# Side-chain substitutions in an antibody Fv against a family I36 peptidase inhibitor

The target is a family I36 peptidase inhibitor from Micromonospora noduli.

Target sequence: MFMVTPAQATTAYGCAYPGICYYQYHESWVGHDPDARYVDTYYQRLSSSAYDPNYVYNSRNDDGVLLYAAIDGGGSRTFCLFPNQYYRVTGETVYAMDIKDAPNCAY

Starting Fv, with heavy (HC) and light (LC) chains each numbered sequentially: VH: EVQLVQSGAEVKKPGESLRISCKGSGYTFTDHYIEWVRQMPGKGLEWMGDIDTEAGSATYSPSFQGHVTISADKSISTAYLQWSSLKASDTAMYYCARGGPKGKSKFDYWGQGTLVTVSS VL: DIVMTQTPLSLPVTPGEPASISCKSSQSLFRAKTGKNYLTWYLQKPGQSPQLLIYWASKRYSGVPDRFSGSGSGTDFTLKISRVEAEDVGVYYCQNHLHEPPTFGQGTKLEIK

The two are predicted to dock like this:
């Protein structure tokens, strides 16, 4: 009888559940090797290893993450990244986050 | 023996569609990205985009976004580069290359190239 | 886009003599998490596909002769050939592999004079 050690479950984009993962570089994204991972469910500014990412991935199943962005040229916005979605950041700088209870960030 | 074998040379007219292929063998196809590189006659190398062959998701250079489509069929270990409407300026040699595992920092095996000629 | 600037663009060399090619990037290629510089060198011999020489700025790819060496960090990188041989003729390209898009330098044509 052949015994197979269970492989570690494949995590999308190298982001282990229940993290929100940040990819500052092309190499980070294509390598599935996030530069930062966050699990805490409160507002926080991104560390220097997460700040101004090229990509953000939400590995959570039931929780959205609010992302806070400064728009190139001026202004700002806040938007929700839904569970199991990624976002390619262009034309703006994501600088803060807040994991919410609802998948649409309503609460 | 890792190999990337590309489809043969094409002669097309402006406005025609085209799909060229890159078949990988000698390795687990879904463990590596496939990269596409253009070389215009007498010019240098230009990165066009790549594809996560497991997930099927593509990333494009801004110069090529909306101009070409990159796709893959992992059941036959083949990646594709396609145009819905060719232009004369698409005349070039097109290479596919294998990215490192999980897309790491090197294009270690290259296809032989596909020459595409687009002329009226 | 990150700009990769190679010098010289044309490099005539006498066989047996050293050669040196510079590559400068408009942004740092150093990634602190890994401690690596994501600069790659390729050679395209006449009529052939490109072939990988050096990755991570200084690591020789398997089968590449040790007369090829890479160095540098941050924004400034160098490829050196300690003793040029006739088979080294072709166009050398550096590539940024850290930033999107992973752009190539414009190439350096190495010729025997």
């Amino acid at each position: 009888m052949f015994m197979v050690t269970p492989a570690q479950a494949t995590t999308a984009y190298g982001c282990a559940y229940p993290g929100i993962c940040y990819y500052q570089y092309h190499e980070s994204w294509v390598g599935h090797d996030p530069d930062a991972r966050y699990v805490d469910t409160y507002y926080q500014r991104l560390s220097s290893s997460a700040y101004d990412p090229n990509y953000v991935y939400n590995s959570r199943n039931d929780d959205g993450v609010l992302l806070y962005a400064a728009i190139d040229g001026g202004g700002s916005r806040t938007f929700c990244l839904f569970p199991n979605q990624y976002y390619r950041v262009t034309g703006e700088t994501v600088y803060a986050m807040d994991i919410k209870d609802a998948p649409n960030c309503a609460y | 023996e890792v190999q990337l074998v590309q489809s043969g040379a094409e002669v097309k007219k402006p406005g025609e569609s085209l799909r060229i292929s890159c078949k990988g063998s000698g390795y687990t196809f879904t463990d590596h990205y496939i990269e596409w590189v253009r070389q215009m006659p007498g010019k240098g190398l230009e990165w066009m985009g790549d594809i996560d062959t497991e997930a099927g998701s593509a990333t494009y250079s801004p110069s090529f976004q909306g101009h070409v489509t990159i796709s893959a069929d992992k059941s036959i270990s083949t990646a594709y580069l396609q145009w819905s409407s060719l232009k004369a300026s698409d005349t070039a040699m097109y290479y596919c290359a294998r990215g490192g595992p999980k897309g790491k920092s090197k294009f270690d095996y290259w296809g032989q190239g596909t020459l595409v000629t687009v002329s009226s | 886009d990150i700009v990769m600037t190679q010098t010289p663009l044309s490099l005539p060399v006498t066989p047996g003599e050293p050669a040196s090619i510079s590559c400068k990037s408009s942004q740092s290629l150093f990634r602190a998490k890994t401690g690596k510089n994501y600069l790659t060198w390729y050679l395209q011999k006449p009529g052939q596909s490109p072939q990988l020489l050096i990755y991570w700025a200084s690591k020789r790819y398997s089968g590449v002769p040790d007369r090829f060496s890479g160095s540098g960090s941050g924004t400034d990188f160098t490829l050196k050939i300690s003793r040029v041989e006739a088979e080294d003729v072709g166009v050398y390209y550096c590539q940024n592999h850290l930033h999107e898009p992973p752009t190539f330098g414009q190439g350096t044509k190495l010729e025997i004079k």

All structures and binding effects here are computational predictions, not experimental measurements.

## 1. LC histidine 99 to threonine

LC His99, in CDR-L3, rests against target Tyr25. With threonine, predicted binding is much weaker. The variant cannot be placed reliably on the target, but a short, branched side chain probably cannot replace the ring-to-ring contact.

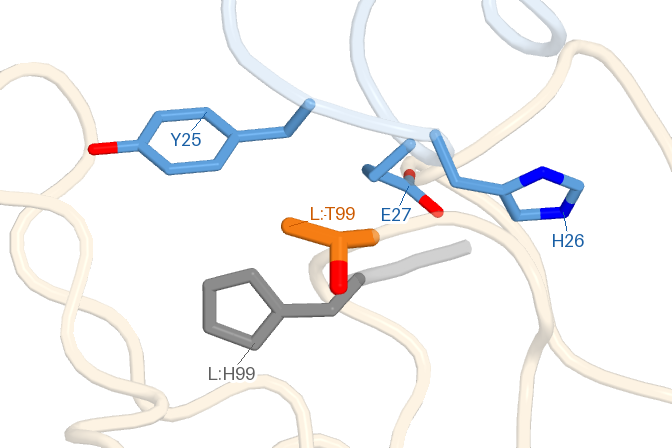
LC histidine 99 to threonine, overlaid on the earlier pose, with the old side chain gray, the new one orange and target Tyr25, His26 and Glu27 blue. Dashes in these pictures mark polar contacts in a single prediction; only those that persist from model to model count as bonds in the text.

## 2. HC alanine 55 to glutamine and lysine 106 to tyrosine

Neither HC Ala55 (CDR-H2) nor HC Lys106 (CDR-H3) touches the target consistently. Together, the substitutions are predicted to boost binding greatly, and this variant becomes the running best.

HC Gln55 reaches target Ala12 and Tyr13, and HC Ser57 gains a hydrogen bond to that tyrosine, although HC Lys102 loses its backbone bond to target Gly31. HC Tyr106 makes no steady contact, so glutamine seems the likelier contributor, but this variant cannot separate them.

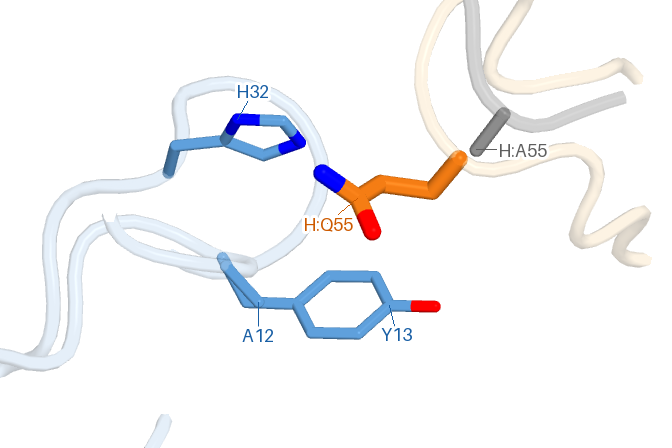
HC alanine 55 to glutamine, with target Ala12, Tyr13 and His32.

## 3. LC glutamate 100 to proline

In CDR-L3, LC Glu100 lies against target His26 and Tyr55, hydrogen-bonds to the latter and forms a salt bridge with target Arg88. Proline is predicted to impair binding. It touches target His26 and Asn54, but that contact likely fails to make up for the carboxylate's lost polar interactions.

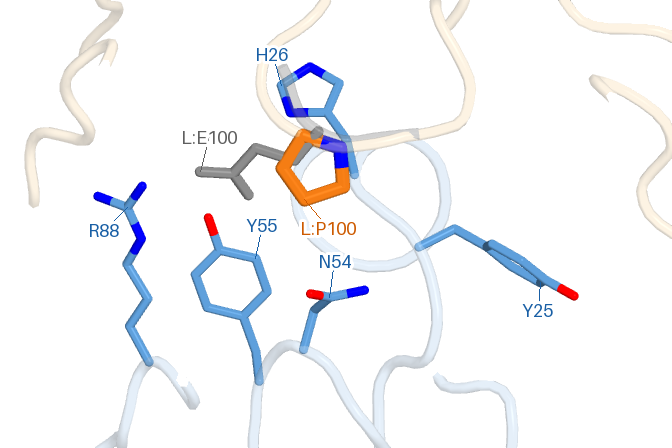
LC glutamate 100 to proline, with target His26, Asn54, Tyr55 and Arg88.

## 4. HC tyrosine 33 to isoleucine

HC Tyr33, in CDR-H1, sits against target Val30. The isoleucine variant is a better predicted binder and becomes the running best.

Isoleucine keeps that contact, and its compact aliphatic shape may suit valine better. Changes elsewhere could also matter: HC Asp50 and LC Glu100 gain hydrogen bonds to target His26. Meanwhile, HC Tyr60 and Ser105 lose backbone hydrogen bonds to target Arg88 and Glu27, respectively, and HC Lys104 leaves target Gly31.

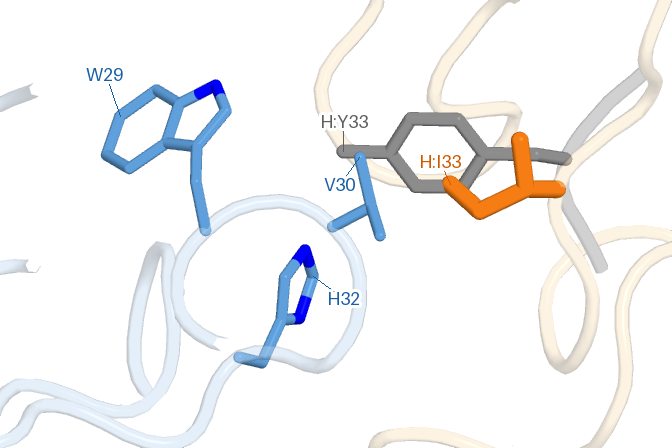
HC tyrosine 33 to isoleucine, with target Trp29, Val30 and His32.

## 5. HC serine 57 to valine

HC Ser57, in CDR-H2, hydrogen-bonds to target Tyr13 and touches target Tyr86. Predicted binding is weaker with valine. The target Tyr86 contact survives, but valine has no hydroxyl for the hydrogen bond, a plausible cause. HC Asp50 and LC Glu100 also lose their bonds to target His26.

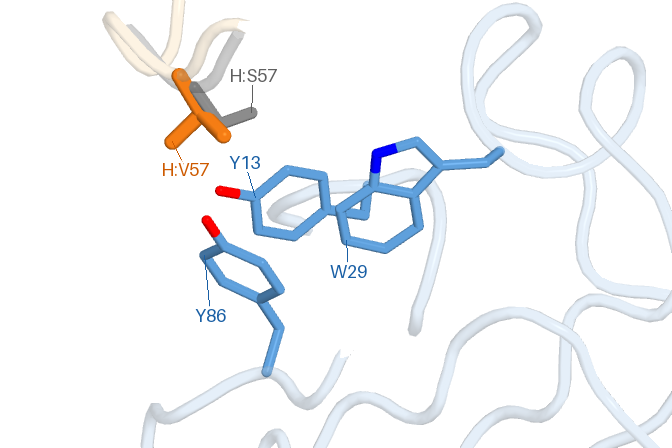
HC serine 57 to valine, with target Tyr13, Trp29 and Tyr86.

## 6. HC serine 105 to arginine

HC Ser105, in CDR-H3, only grazes target Glu27. Arginine is predicted to diminish binding sharply, and no dependable binding arrangement emerges. Despite the acidic partner nearby, there may be too little room for such a long side chain.

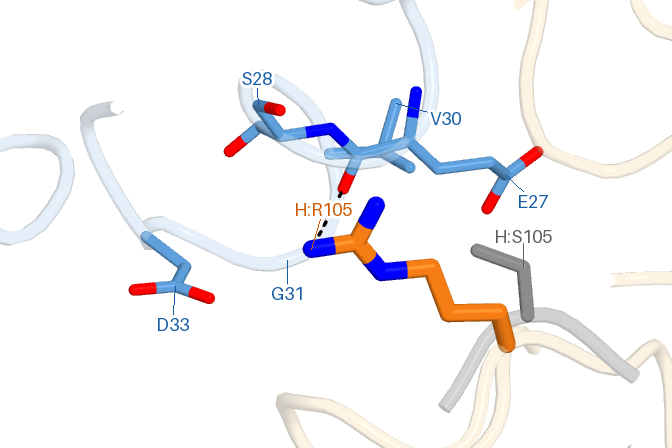
HC serine 105 to arginine, with target Glu27, Ser28, Val30, Gly31 and Asp33.

## 7. HC glycine 103 to phenylalanine and LC tyrosine 38 to arginine

HC Gly103 (CDR-H3) shares a backbone hydrogen bond with target Gly31, while LC Tyr38 (CDR-L1) leans on target Glu27. This variant is a far poorer predicted binder. Its placement is too uncertain to read contacts from, and either substitution could be responsible.

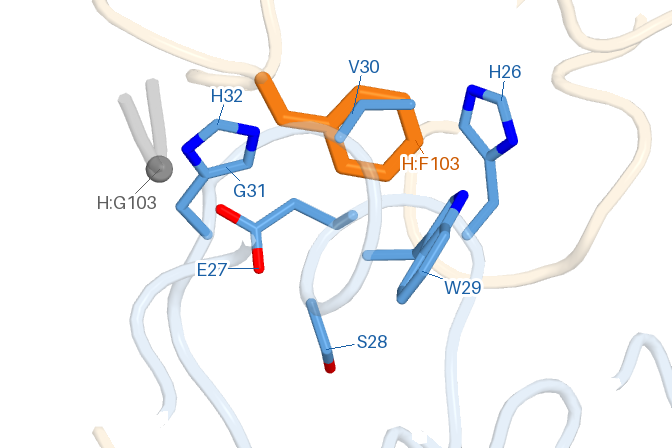
HC glycine 103 to phenylalanine, overlaid on the earlier pose beside target His26 through His32.

## 8. HC glycine 103 to glutamine

Here only HC Gly103, the backbone partner of target Gly31, changes. Predicted binding is much weaker, again without a trustworthy model of the complex. The loop may need glycine's small size or unusual backbone angles to approach the target helix, which would also fit the phenylalanine variant.

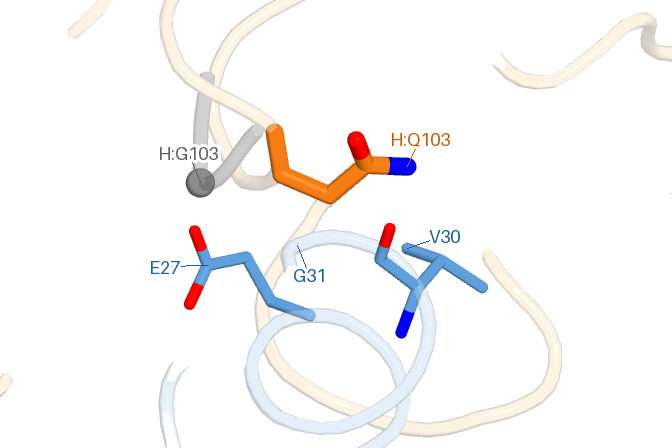
HC glycine 103 to glutamine, overlaid on the earlier pose beside target Glu27, Val30 and Gly31.

## 9. HC glutamine 55 to alanine

HC Gln55 covers target Ala12 and Tyr13. Restoring alanine, with HC Tyr106 still present, is predicted to impair binding. Alanine touches only target Tyr13. This isolates a contribution from glutamine, probably its reach to target Ala12.

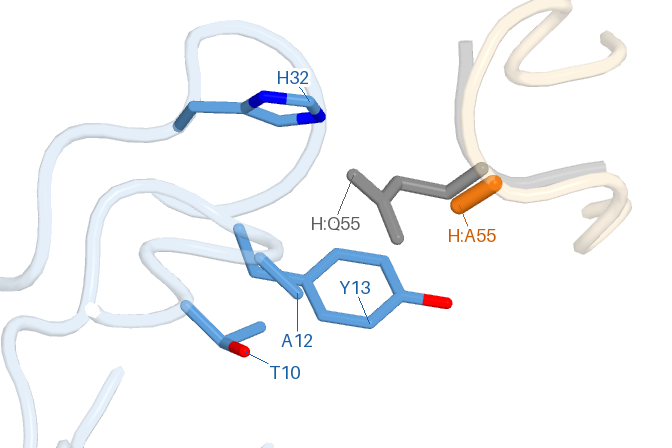
HC glutamine 55 to alanine, with target Thr10, Ala12, Tyr13 and His32.

## 10. LC tyrosine 38 to arginine

LC Tyr38, which lies against target Glu27, now changes alone. The result is a much poorer predicted binder.

Arginine keeps the contact and adds a salt bridge, and HC Ser105 also settles against target Glu27, so the contacts do not explain the result. Perhaps burying a charge and losing the aromatic ring cost more than the ion pair returns.

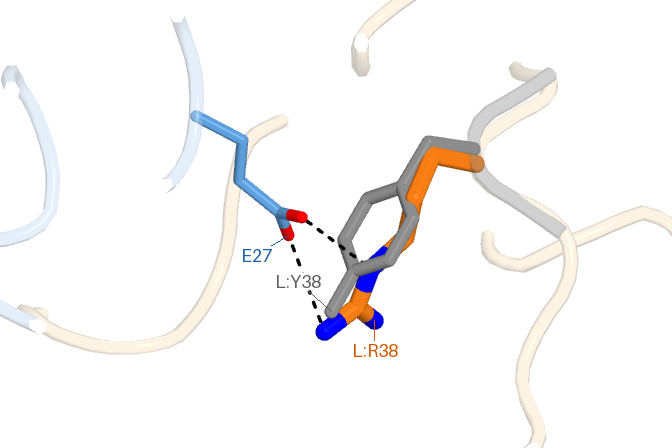
LC tyrosine 38 to arginine, with target Glu27.

## 11. HC glutamine 55 to tryptophan

HC Gln55 contacts target Ala12 and Tyr13. Tryptophan leaves predicted binding about the same, so glutamine stays.

Tryptophan covers both residues and adds a backbone hydrogen bond to target Tyr13, which HC Ser57 now also presses against. HC Asp50 loses its bond to target His26. Taken with the alanine result, this suggests that reach matters more here than a particular chemistry.

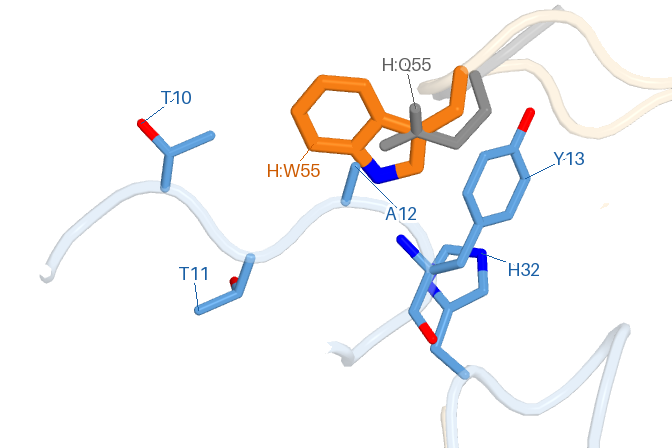
HC glutamine 55 to tryptophan, with target Thr10 through Tyr13 and His32.

## 12. HC isoleucine 33 to leucine and serine 57 to glutamine

HC Ile33 meets target Val30, while HC Ser57 hydrogen-bonds to target Tyr13 and touches target Tyr86. Changing both is predicted to diminish binding.

Leucine retains the valine contact. Glutamine still touches target Tyr86 and hydrogen-bonds to it instead of target Tyr13, while HC Asp50 and LC Glu100 lose their bonds to target His26. These losses echo variant 5 and point toward HC position 57, although leucine may share responsibility.

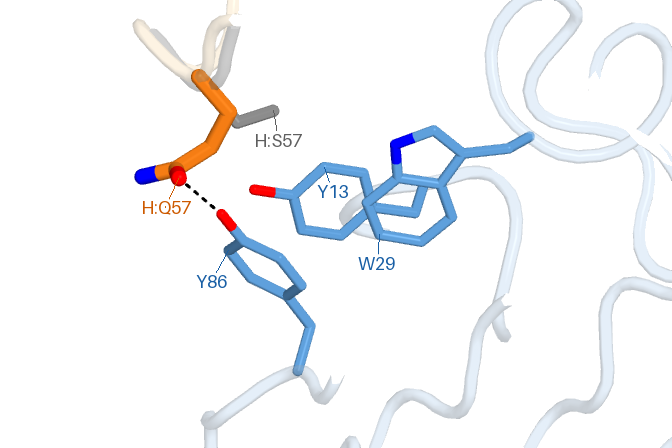
HC serine 57 to glutamine, with target Tyr13, Trp29 and Tyr86.

## 13. LC histidine 97 to leucine

LC His97, in CDR-L3, makes only glancing contact with target Glu27. Predicted binding is essentially unchanged with leucine, and the running best keeps histidine. Leucine's contact is equally marginal, while HC Thr59 gains one with target His26. The position seems tolerant in this background.

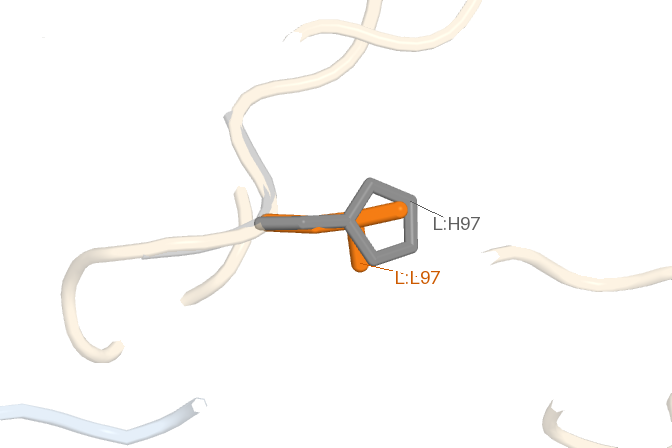
LC histidine 97 to leucine, with no target residue near enough to draw.

## 14. LC arginine 31 to tyrosine

LC Arg31, in CDR-L1, lies against target Tyr25 and Ser28. It hydrogen-bonds to that serine and the target Asp33 backbone, and forms salt bridges with target Asp33 and Asp35. Tyrosine is predicted to impair binding severely, leaving no credible bound structure. A neutral ring presumably cannot satisfy this acidic loop as the charged guanidinium group does.

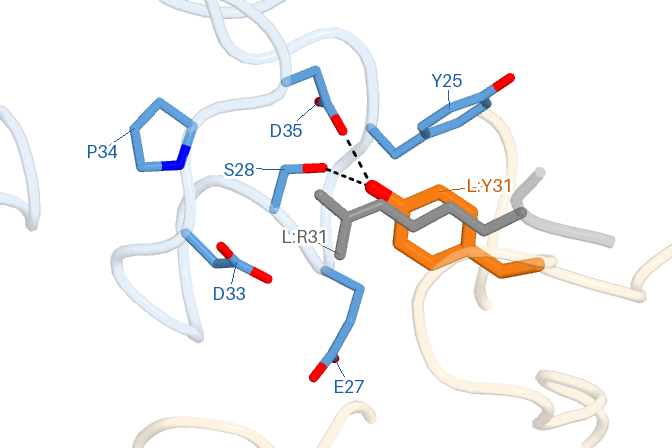
LC arginine 31 to tyrosine, with target Tyr25, Ser28, Asp33 and Asp35.

## 15. HC glycine 99 to leucine

HC Gly99, in CDR-H3, has no consistent target contact. With leucine, predicted binding is stronger, making this the running best.

Leucine joins HC Ile33 against target Val30, probably filling space beside that hydrophobic side chain. Hydrogen bonds return between the HC Tyr60 backbone and target Arg88, and between LC His97 and target Glu27. The bond from HC Asp50 to target His26 disappears, suggesting it is dispensable.

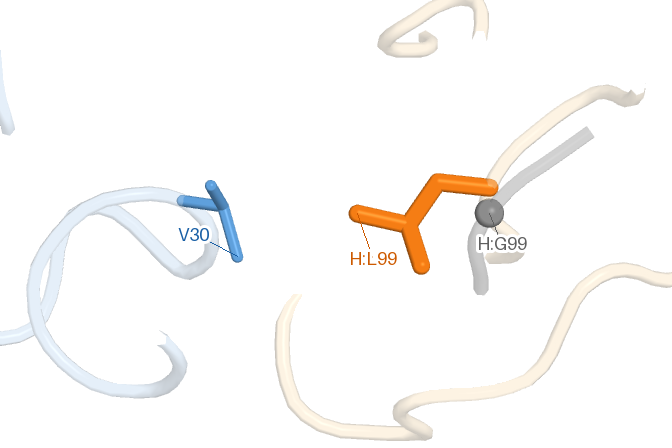
HC glycine 99 to leucine, with target Val30.

## 16. HC glutamine 55 to alanine and lysine 102 to histidine

HC Gln55 touches target Ala12 and Tyr13, and HC Lys102, in CDR-H3, runs along target Gly31 and His32. The double substitution gives a far poorer predicted binder.

Alanine keeps only target Tyr13 and histidine only target His32, while LC Glu100 loses its hydrogen bond to target His26. Alanine was already unfavorable alone. Histidine may add to the cost, but its share is not isolated.

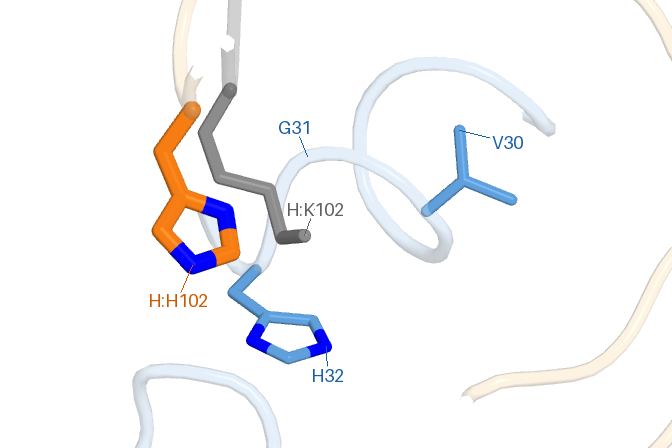
HC lysine 102 to histidine, with target Val30, Gly31 and His32.

## The overall best design

Variant 15 is the overall best, with predicted binding far stronger than at the start and a confidently modelled interface. It carries HC Ile33, Gln55, Leu99 and Tyr106, with the LC unchanged.

Final sequence: VH: EVQLVQSGAEVKKPGESLRISCKGSGYTFTDHIIEWVRQMPGKGLEWMGDIDTEQGSATYSPSFQGHVTISADKSISTAYLQWSSLKASDTAMYYCARLGPKGKSYFDYWGQGTLVTVSS VL: DIVMTQTPLSLPVTPGEPASISCKSSQSLFRAKTGKNYLTWYLQKPGQSPQLLIYWASKRYSGVPDRFSGSGSGTDFTLKISRVEAEDVGVYYCQNHLHEPPTFGQGTKLEIK

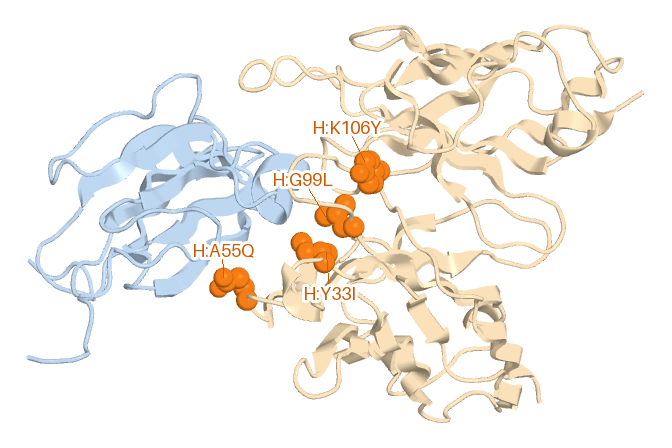
The final complex, with the target pale blue, the binder pale orange and side chains that differ from the start as orange spheres.

## What this target wants from a binder

The predictions favor an LC that grips the target's Tyr25 to Asp35 stretch with well-placed charges and rings. LC Arg31 faces target Asp33 and Asp35, and LC Glu100 engages target His26, Tyr55 and Arg88. The rings of LC Tyr38 and His99 meet target Glu27 and Tyr25, respectively. LC Lys33, LC Leu98, HC Trp47 and HC Asp52 also contact this stretch but were never varied.

On the HC, they favor aliphatic side chains around target Val30, namely isoleucine at 33 and leucine at 99. HC position 55 does best with enough length to reach target Ala12, and HC position 57 with a small hydroxyl side chain for target Tyr13.

They argue against bulk at HC Gly103 or Ser105, against removing the charges of LC Arg31 and Glu100, and against arginine beside target Glu27 at LC position 38 or HC position 105, even where a salt bridge forms.